# Shaping a minibinder for Drosophila casein kinase II subunit beta

A phenylalanine offers its aromatic ring from a helix rich in charged residues, close to a hydrophobic patch of isoleucine and methionines. This site lies on Drosophila casein kinase II subunit beta, the target of a 67-residue minibinder. All structures and binding effects here are computed, not measured.

Target sequence: MDIGDGSWISWYVGQPTHEFLCRVPHDYVRDRFNLTGLDDLVQNFDDTLEALLEPEFDAAFVPEAVEQLYGLIHARYIITYHGVLNMSVKYQRGDFGMCPRIHCNGQFVLPVGLTDHMGESHVKIYCARCRDIYQPHTRCALLDGAMFGCSFPHMFFMQLPQLLPQPPVESYIPRLYGFKLHSKALMPKQEEKSTPEAAAAAAAAAAASKEHKENIPHNY

Starting binder: SLQFAYWFLNRAYYFAKEKGNEELEEKLIKEFKKVKNPEDFLETVEIVKEDFKELGLSFEEFLESIS

A model of the two together, with the target as the first chain:
Amino acid sequence: MDIGDGSWISWYVGQPTHEFLCRVPHDYVRDRFNLTGLDDLVQNFDDTLEALLEPEFDAAFVPEAVEQLYGLIHARYIITYHGVLNMSVKYQRGDFGMCPRIHCNGQFVLPVGLTDHMGESHVKIYCARCRDIYQPHTRCALLDGAMFGCSFPHMFFMQLPQLLPQPPVESYIPRLYGFKLHSKALMPKQEEKSTPEAAAAAAAAAAASKEHKENIPHNY
Amino acid sequence: SLQFAYWFLNRAYYFAKEKGNEELEEKLIKEFKKVKNPEDFLETVEIVKEDFKELGLSFEEFLESIS
């Protein structure tokens, strides 16, 4: 009998169908900076937030808006310093499952969304070894992908590069059905998927280095 | 993506709290409210850089703390 601390969050993330989710600390949720802009996305925001933080919630009724709000908060939390560390514990335990590619030898995966918008698609899994996205086959497969966001795996490894796996020893050779070898073999989709988010992080660093390159005190 | 903008602003907010600079905290909340699209990210970075300069804080020190 898992009662947790009686909070909605502890109950919600304790369900087997929600094992991909981490527990967002109540202190994070109570800091209104972290909620900025979410009031435009969630109906009855103040009442929903109150229900989310209720210390002894009534399980008889759980509004859909509470799950939506938690998912949006979760997507923000997991890319923070502490959130990435909490997700790293789950990642290293294998909580998100393993890559379905045989040549990835059971490489642990990360959850990822196809978009950042709630209600558009379910969560997928990303394998950093083969650098591709797959359909999860776990009880968590019906979670909204926006609870994780489309940038999470790249931001995870950007902050924890020591966890990045080596490429597979062997790759599947695309000679199985030759009709795709001419045009599609010239479009390595894996490389296209991994660049934009790293470029955005590098753009933040590059914007900082603009001042460094100028090295001129004041341009008004 | 919006997650990159939120990441950047969250790290700057944490830096401001560690420095005890409440004025920077308030400016960061204001910038956070303005972010609506992924393309706003670079403009957000430039605005935050100017906020650091206005308040006499080292943007370079901040960037080293997050690299």

That phenylalanine, target F33, initially meets binder Y13, I29 and F32. On the binder's first helix, Q3 hydrogen-bonds to the target backbone, Y6 lies against target R76, and W7 covers target I79, M155 and M158. Mutations always refer to the binder, and each mutant is built from and compared with the best design so far.

## Mutant 1

Problem: What does L9→F/Y14→E do in the first helix?

Solution: Predicted affinity increases, and both mutations are kept. Binder L9 only grazed target F33, whereas F9 rests against it, plausibly a favorable meeting of aromatic rings. Position 14 has no stable contact either way. The binder shifts, and its Y6 gains hydrogen bonds to target Y28 and N34 and packing against I79. Neither mutation can be credited alone.

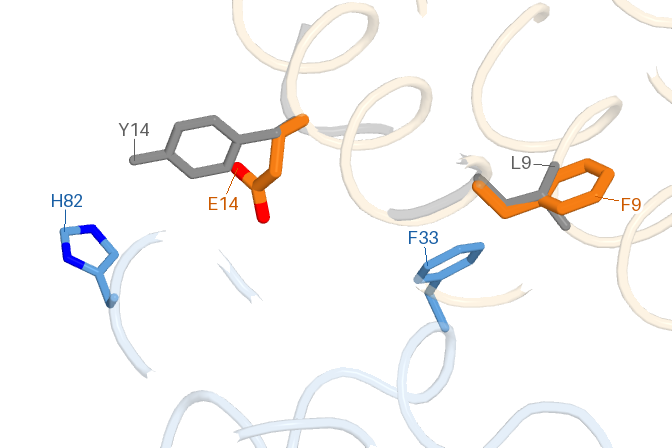
L9→F/Y14→E near target F33 and H82, with old side chains gray, new ones orange and target residues blue. Each close-up shows one of several predicted models, with close polar atoms joined by dashes; the discussion ignores those that don't recur across predictions.

## Mutant 2

Problem: How does A12→M, also in the first helix, fare?

Solution: It ranks better and is carried forward. Neither side chain makes lasting contact with the target. The pose adjusts, bringing binder N10 against target F33 and taking binder Y6 off target T80. The benefit may be indirect, as the contacts do not clearly explain it.

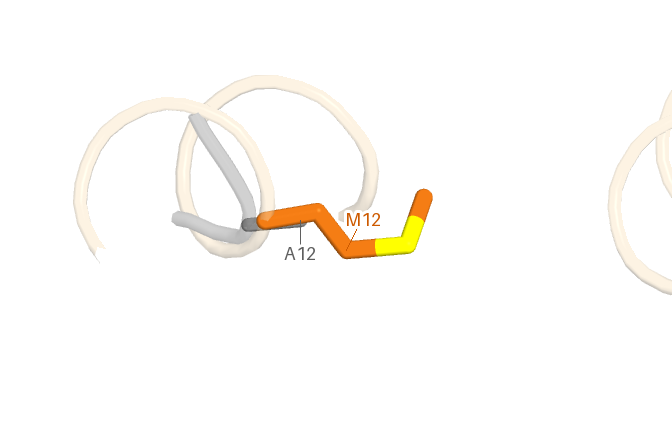
A12→M, with no target residue near enough to draw.

## Mutant 3

Problem: What follows from N10→M/F32→Y, in the first and second helices?

Solution: Predicted affinity is essentially unchanged, so neither is kept. Methionine retains target F33 and reaches T80, while tyrosine adds a hydrogen bond to target R76. However, binder Y13 loses its hydrogen bond to target D31, and binder I29 leaves target F33. Gains and losses may cancel.

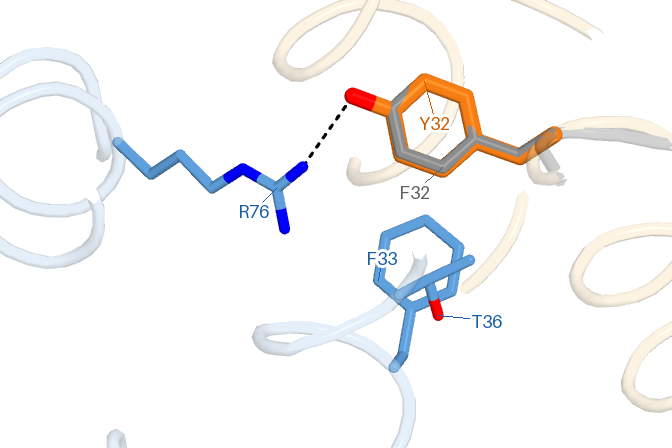
F32→Y beside target F33, T36 and R76, with the old binder overlaid on the new pose.

## Mutant 4

Problem: What is the effect of W7→S/Y13→V/L28→E/I29→E?

Solution: Predicted affinity falls sharply, and the binder cannot be placed reliably. Its W7 had covered target I79, M155, M158 and Q159, while its Y13 and I29 lay against target F33, which binder L28 brushed. Shrinking the aromatics and adding charges probably strips away hydrophobic packing.

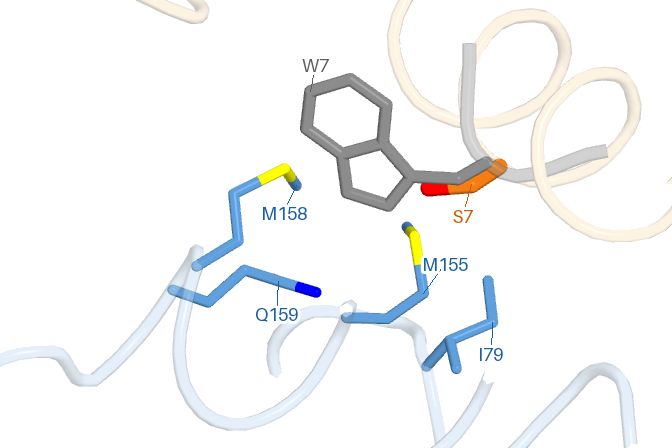
W7→S laid onto the earlier pose, near target I79, M155, M158 and Q159.

## Mutant 5

Problem: Where does N10→L/E31→R/P38→L/S58→D rank?

Solution: It ranks better and becomes the best design so far. Binder L10 touches target T80 as well as F33, and a nonpolar side chain may suit that ring better than an amide. The other mutated positions, in the later helices and a loop, make no persistent contact but could act through the fold. The gain comes although binder Y13 loses its hydrogen bond to target D31.

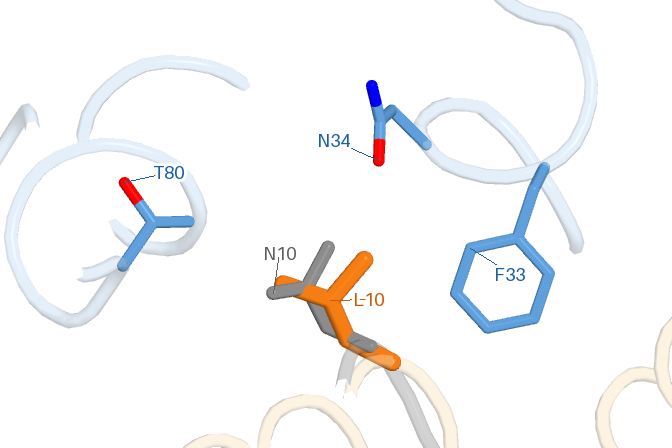
N10→L beside target F33, N34 and T80.

## Mutant 6

Problem: What happens with L10→Y/L28→V?

Solution: Predicted affinity decreases. Tyrosine meets target F33 and T80 as leucine did, and valine packs against F33 where there was only a glancing touch. Binder K33, however, loses its salt bridges to target D39 and D40. That may outweigh the bonds binder Y13 and K17 regain with target D31.

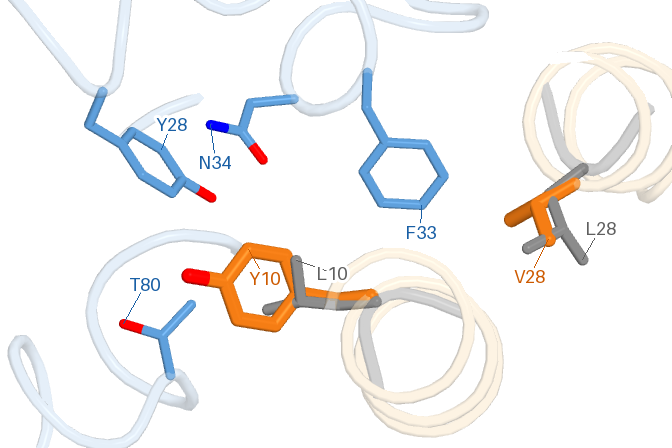
L10→Y/L28→V near target Y28, F33, N34 and T80, with the old binder overlaid on the new pose.

## Mutant 7

Problem: How does the design respond to Q3→R/Y13→I/K17→V/K36→R?

Solution: It ranks far worse and adopts a different pose. Binder Q3 had hydrogen-bonded to the backbone of target A75, F148, S151 and F152, whereas arginine pairs with target D132. Binder position 13 leaves target F33, and position 36 loses its salt bridge to target D40. Glutamine's amide both donates and accepts hydrogen bonds, a role arginine probably cannot fill.

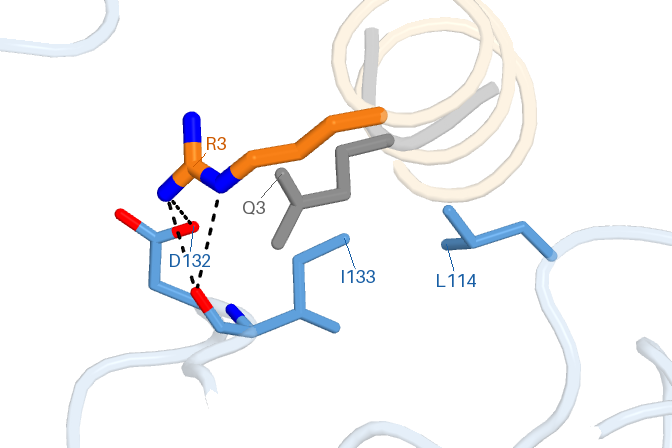
Q3→R near target L114, D132 and I133, with the old binder overlaid on the new pose.

## Mutant 8

Problem: What comes of Y13→M/E26→Q?

Solution: Predicted affinity falls steeply. Methionine still meets target F33, but neutral glutamine gives up the second helix's salt bridge to target R32. The binder shifts, and its Y6 loses the hydrogen bonds to target Y28 and N34. The ring, the charge or both may have steadied the pose.

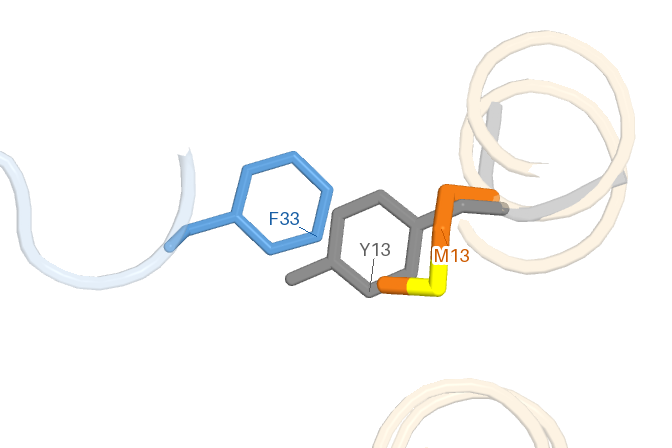
Y13→M beside target F33, with the old binder overlaid on the new pose.

## Mutant 9

Problem: How does F9→L/L10→Y/K33→R/T44→I compare?

Solution: It ranks far worse. Binder L9 only skims target F33, and binder R33, though still positive, loses the salt bridges to target D39 and D40. Binder position 10 keeps its partners, and position 44 has no steady ones. The shifted pose also costs binder Y6 its hydrogen bonds, so several losses may add up.

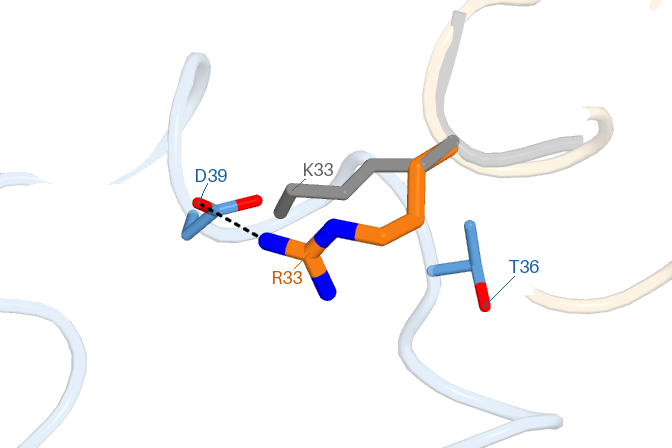
K33→R near target T36 and D39, with the old binder overlaid on the new pose.

## Mutant 10

Problem: What does Q3→S/F9→I/L10→V/E26→Y do?

Solution: Predicted affinity decreases greatly, and no dependable pose emerges. Serine is probably too short for glutamine's bonds to the target backbone, and tyrosine lacks the charge that paired with target R32. Isoleucine and valine, both beta-branched, may also weaken the helix facing target F33.

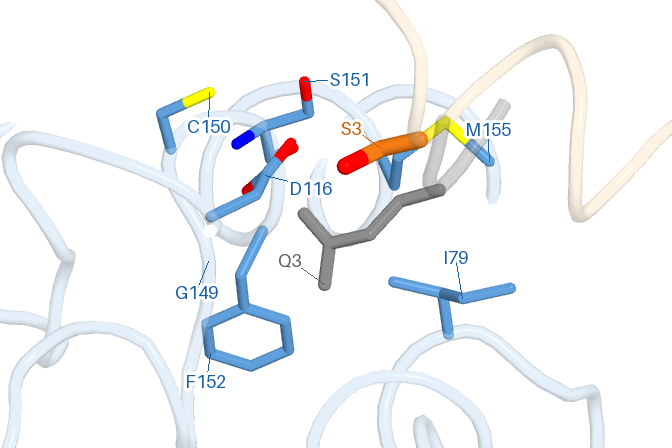
Q3→S laid onto the earlier pose, near target I79, G149, S151 and F152.

## Mutant 11

Problem: What results from L10→R/K33→R?

Solution: The ranking holds about level, and the best design so far stays. Binder R10 keeps contact with target F33 and T80, presumably through its hydrocarbon stem, and adds a hydrogen bond to target N34. Binder R33 pairs with target D39 but leaves T36 and D40, possibly offsetting that gain.

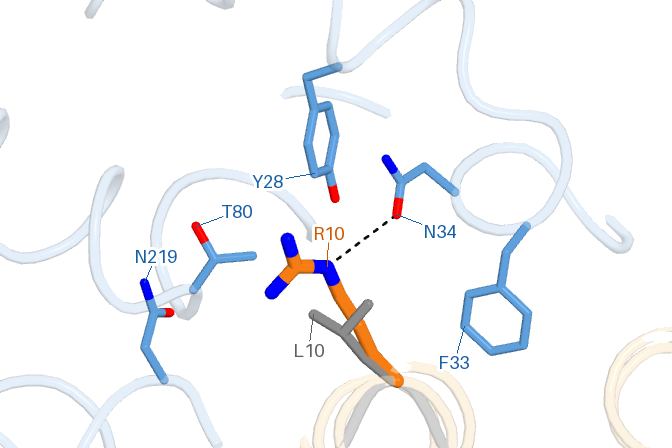
L10→R near target Y28, F33, N34 and T80, with the old binder overlaid on the new pose.

## Mutant 12

Problem: How does Q3→Y/F9→V fare?

Solution: It ranks far worse. Tyrosine lies against target A75, R76, I79 and D116 but makes none of glutamine's backbone hydrogen bonds. Valine still touches target F33, while binder K33 loses its salt bridges as the pose moves. Packing seems a poor substitute for those polar bonds, though valine may share the blame.

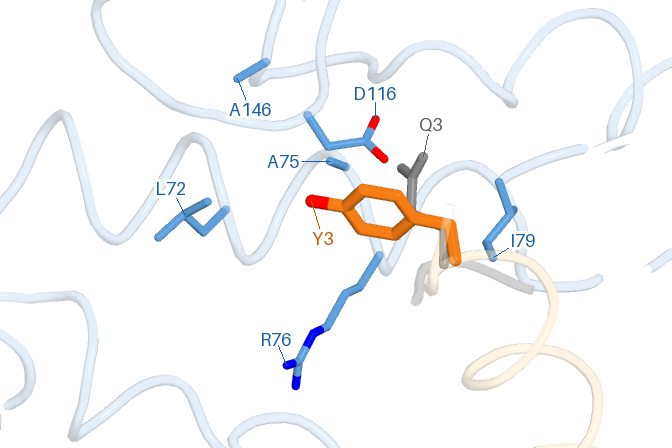
Q3→Y near target A75, R76, I79 and D116, with the old binder overlaid on the new pose.

## Mutant 13

Problem: What is the effect of Y6→Q alone?

Solution: Predicted affinity decreases. Tyrosine hydrogen-bonded to target Y28 and N34 while nestling against F33, N34, R76 and I79. Glutamine retains only target R76. This single mutation suggests that the site favors a broad ring with a polar tip.

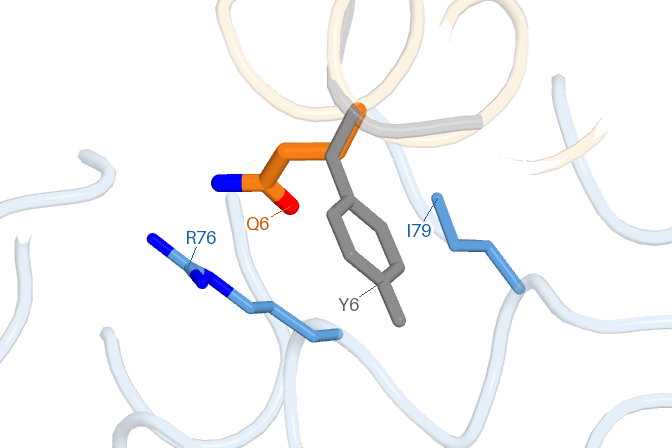
Y6→Q beside target R76 and I79, with the old binder overlaid on the new pose.

## Mutant 14

Problem: What does Y6→K do at the same position?

Solution: Predicted affinity falls sharply, leaving the pose uncertain. Lysine also lacks the ring and hydroxyl, and it would bring a positive charge near target R76. Repulsion could explain why it costs more than glutamine.

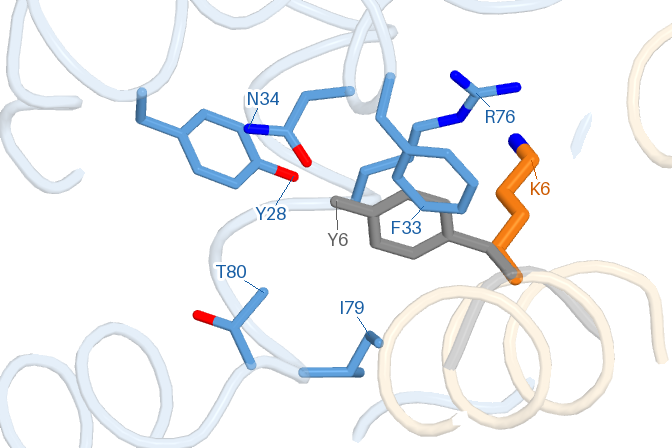
Y6→K laid onto the earlier pose, near target Y28, F33, N34 and R76.

## Mutant 15

Problem: Where does W7→Y/F9→K rank?

Solution: It ranks far worse, with no trustworthy placement. Tyrosine may cover target I79, M155 and M158 less fully than tryptophan, and lysine puts a charge where a ring met target F33. The two effects cannot be separated.

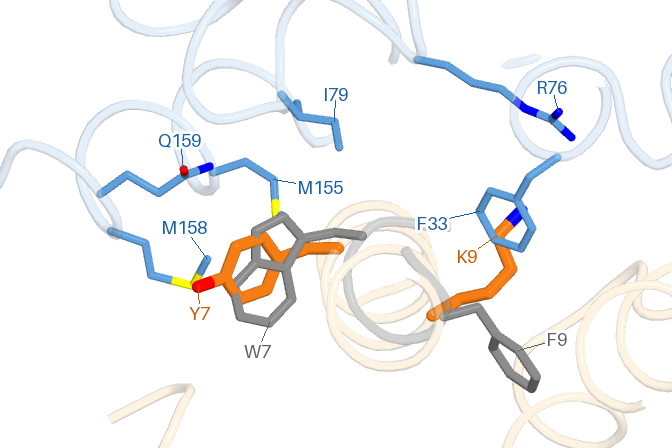
W7→Y/F9→K laid onto the earlier pose, near target F33, I79, M155 and M158.

## Mutant 16

Problem: What happens with S1→N/Y6→N/W7→I/E26→D?

Solution: Predicted affinity decreases greatly, and the binding geometry is unresolved. Binder positions 6 and 7 lose their rings, probably removing much of the packing around target I79. Aspartate has less reach toward target R32, and asparagine may disturb serine's hydrogen bond to target S151.

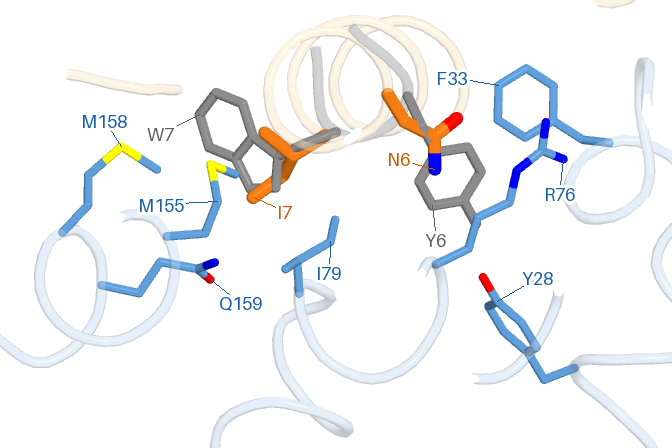
Y6→N/W7→I laid onto the earlier pose, near target Y28, R76, I79 and M155.

## What this target wants

Mutant 5 is the best overall and ranks far better than the start. It carries L9→F/N10→L/A12→M/Y14→E/E31→R/P38→L/S58→D, and its interface is predicted with confidence.

Final binder: SLQFAYWFFLRMYEFAKEKGNEELEEKLIKRFKKVKNLEDFLETVEIVKEDFKELGLDFEEFLESIS

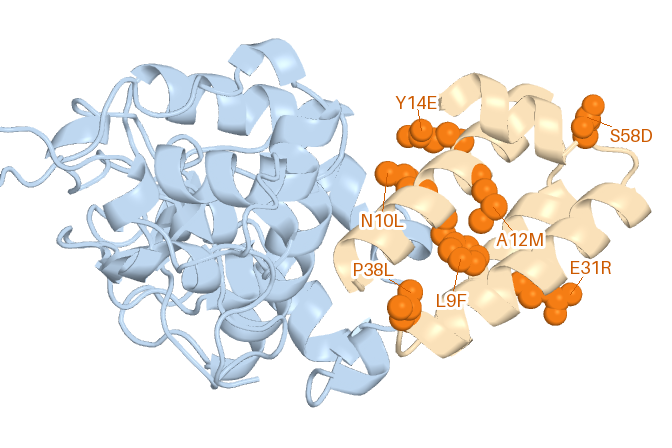
The final complex, with the target pale blue, the binder pale orange and side chains that differ from the start as orange spheres.

The predictions favor a first helix with glutamine at position 3 to bond with the target backbone, tyrosine at 6 to reach target Y28 and N34, and tryptophan at 7 to cover target I79, M155 and M158. Of these, only position 6 is tested alone.

Around target F33, they favor aromatic or nonpolar side chains at binder positions 9, 10, 13 and 29, although position 10 appears to tolerate arginine. On the second helix, they favor complementary charges: binder E26 for target R32, and binder K33 for target D39 and D40.

The predictions disfavor shrinking the interface aromatics, placing lysine at binder position 6, or replacing binder Q3. Added contacts alone do not ensure a rise in predicted affinity, especially when the pose moves and existing hydrogen bonds or salt bridges are lost.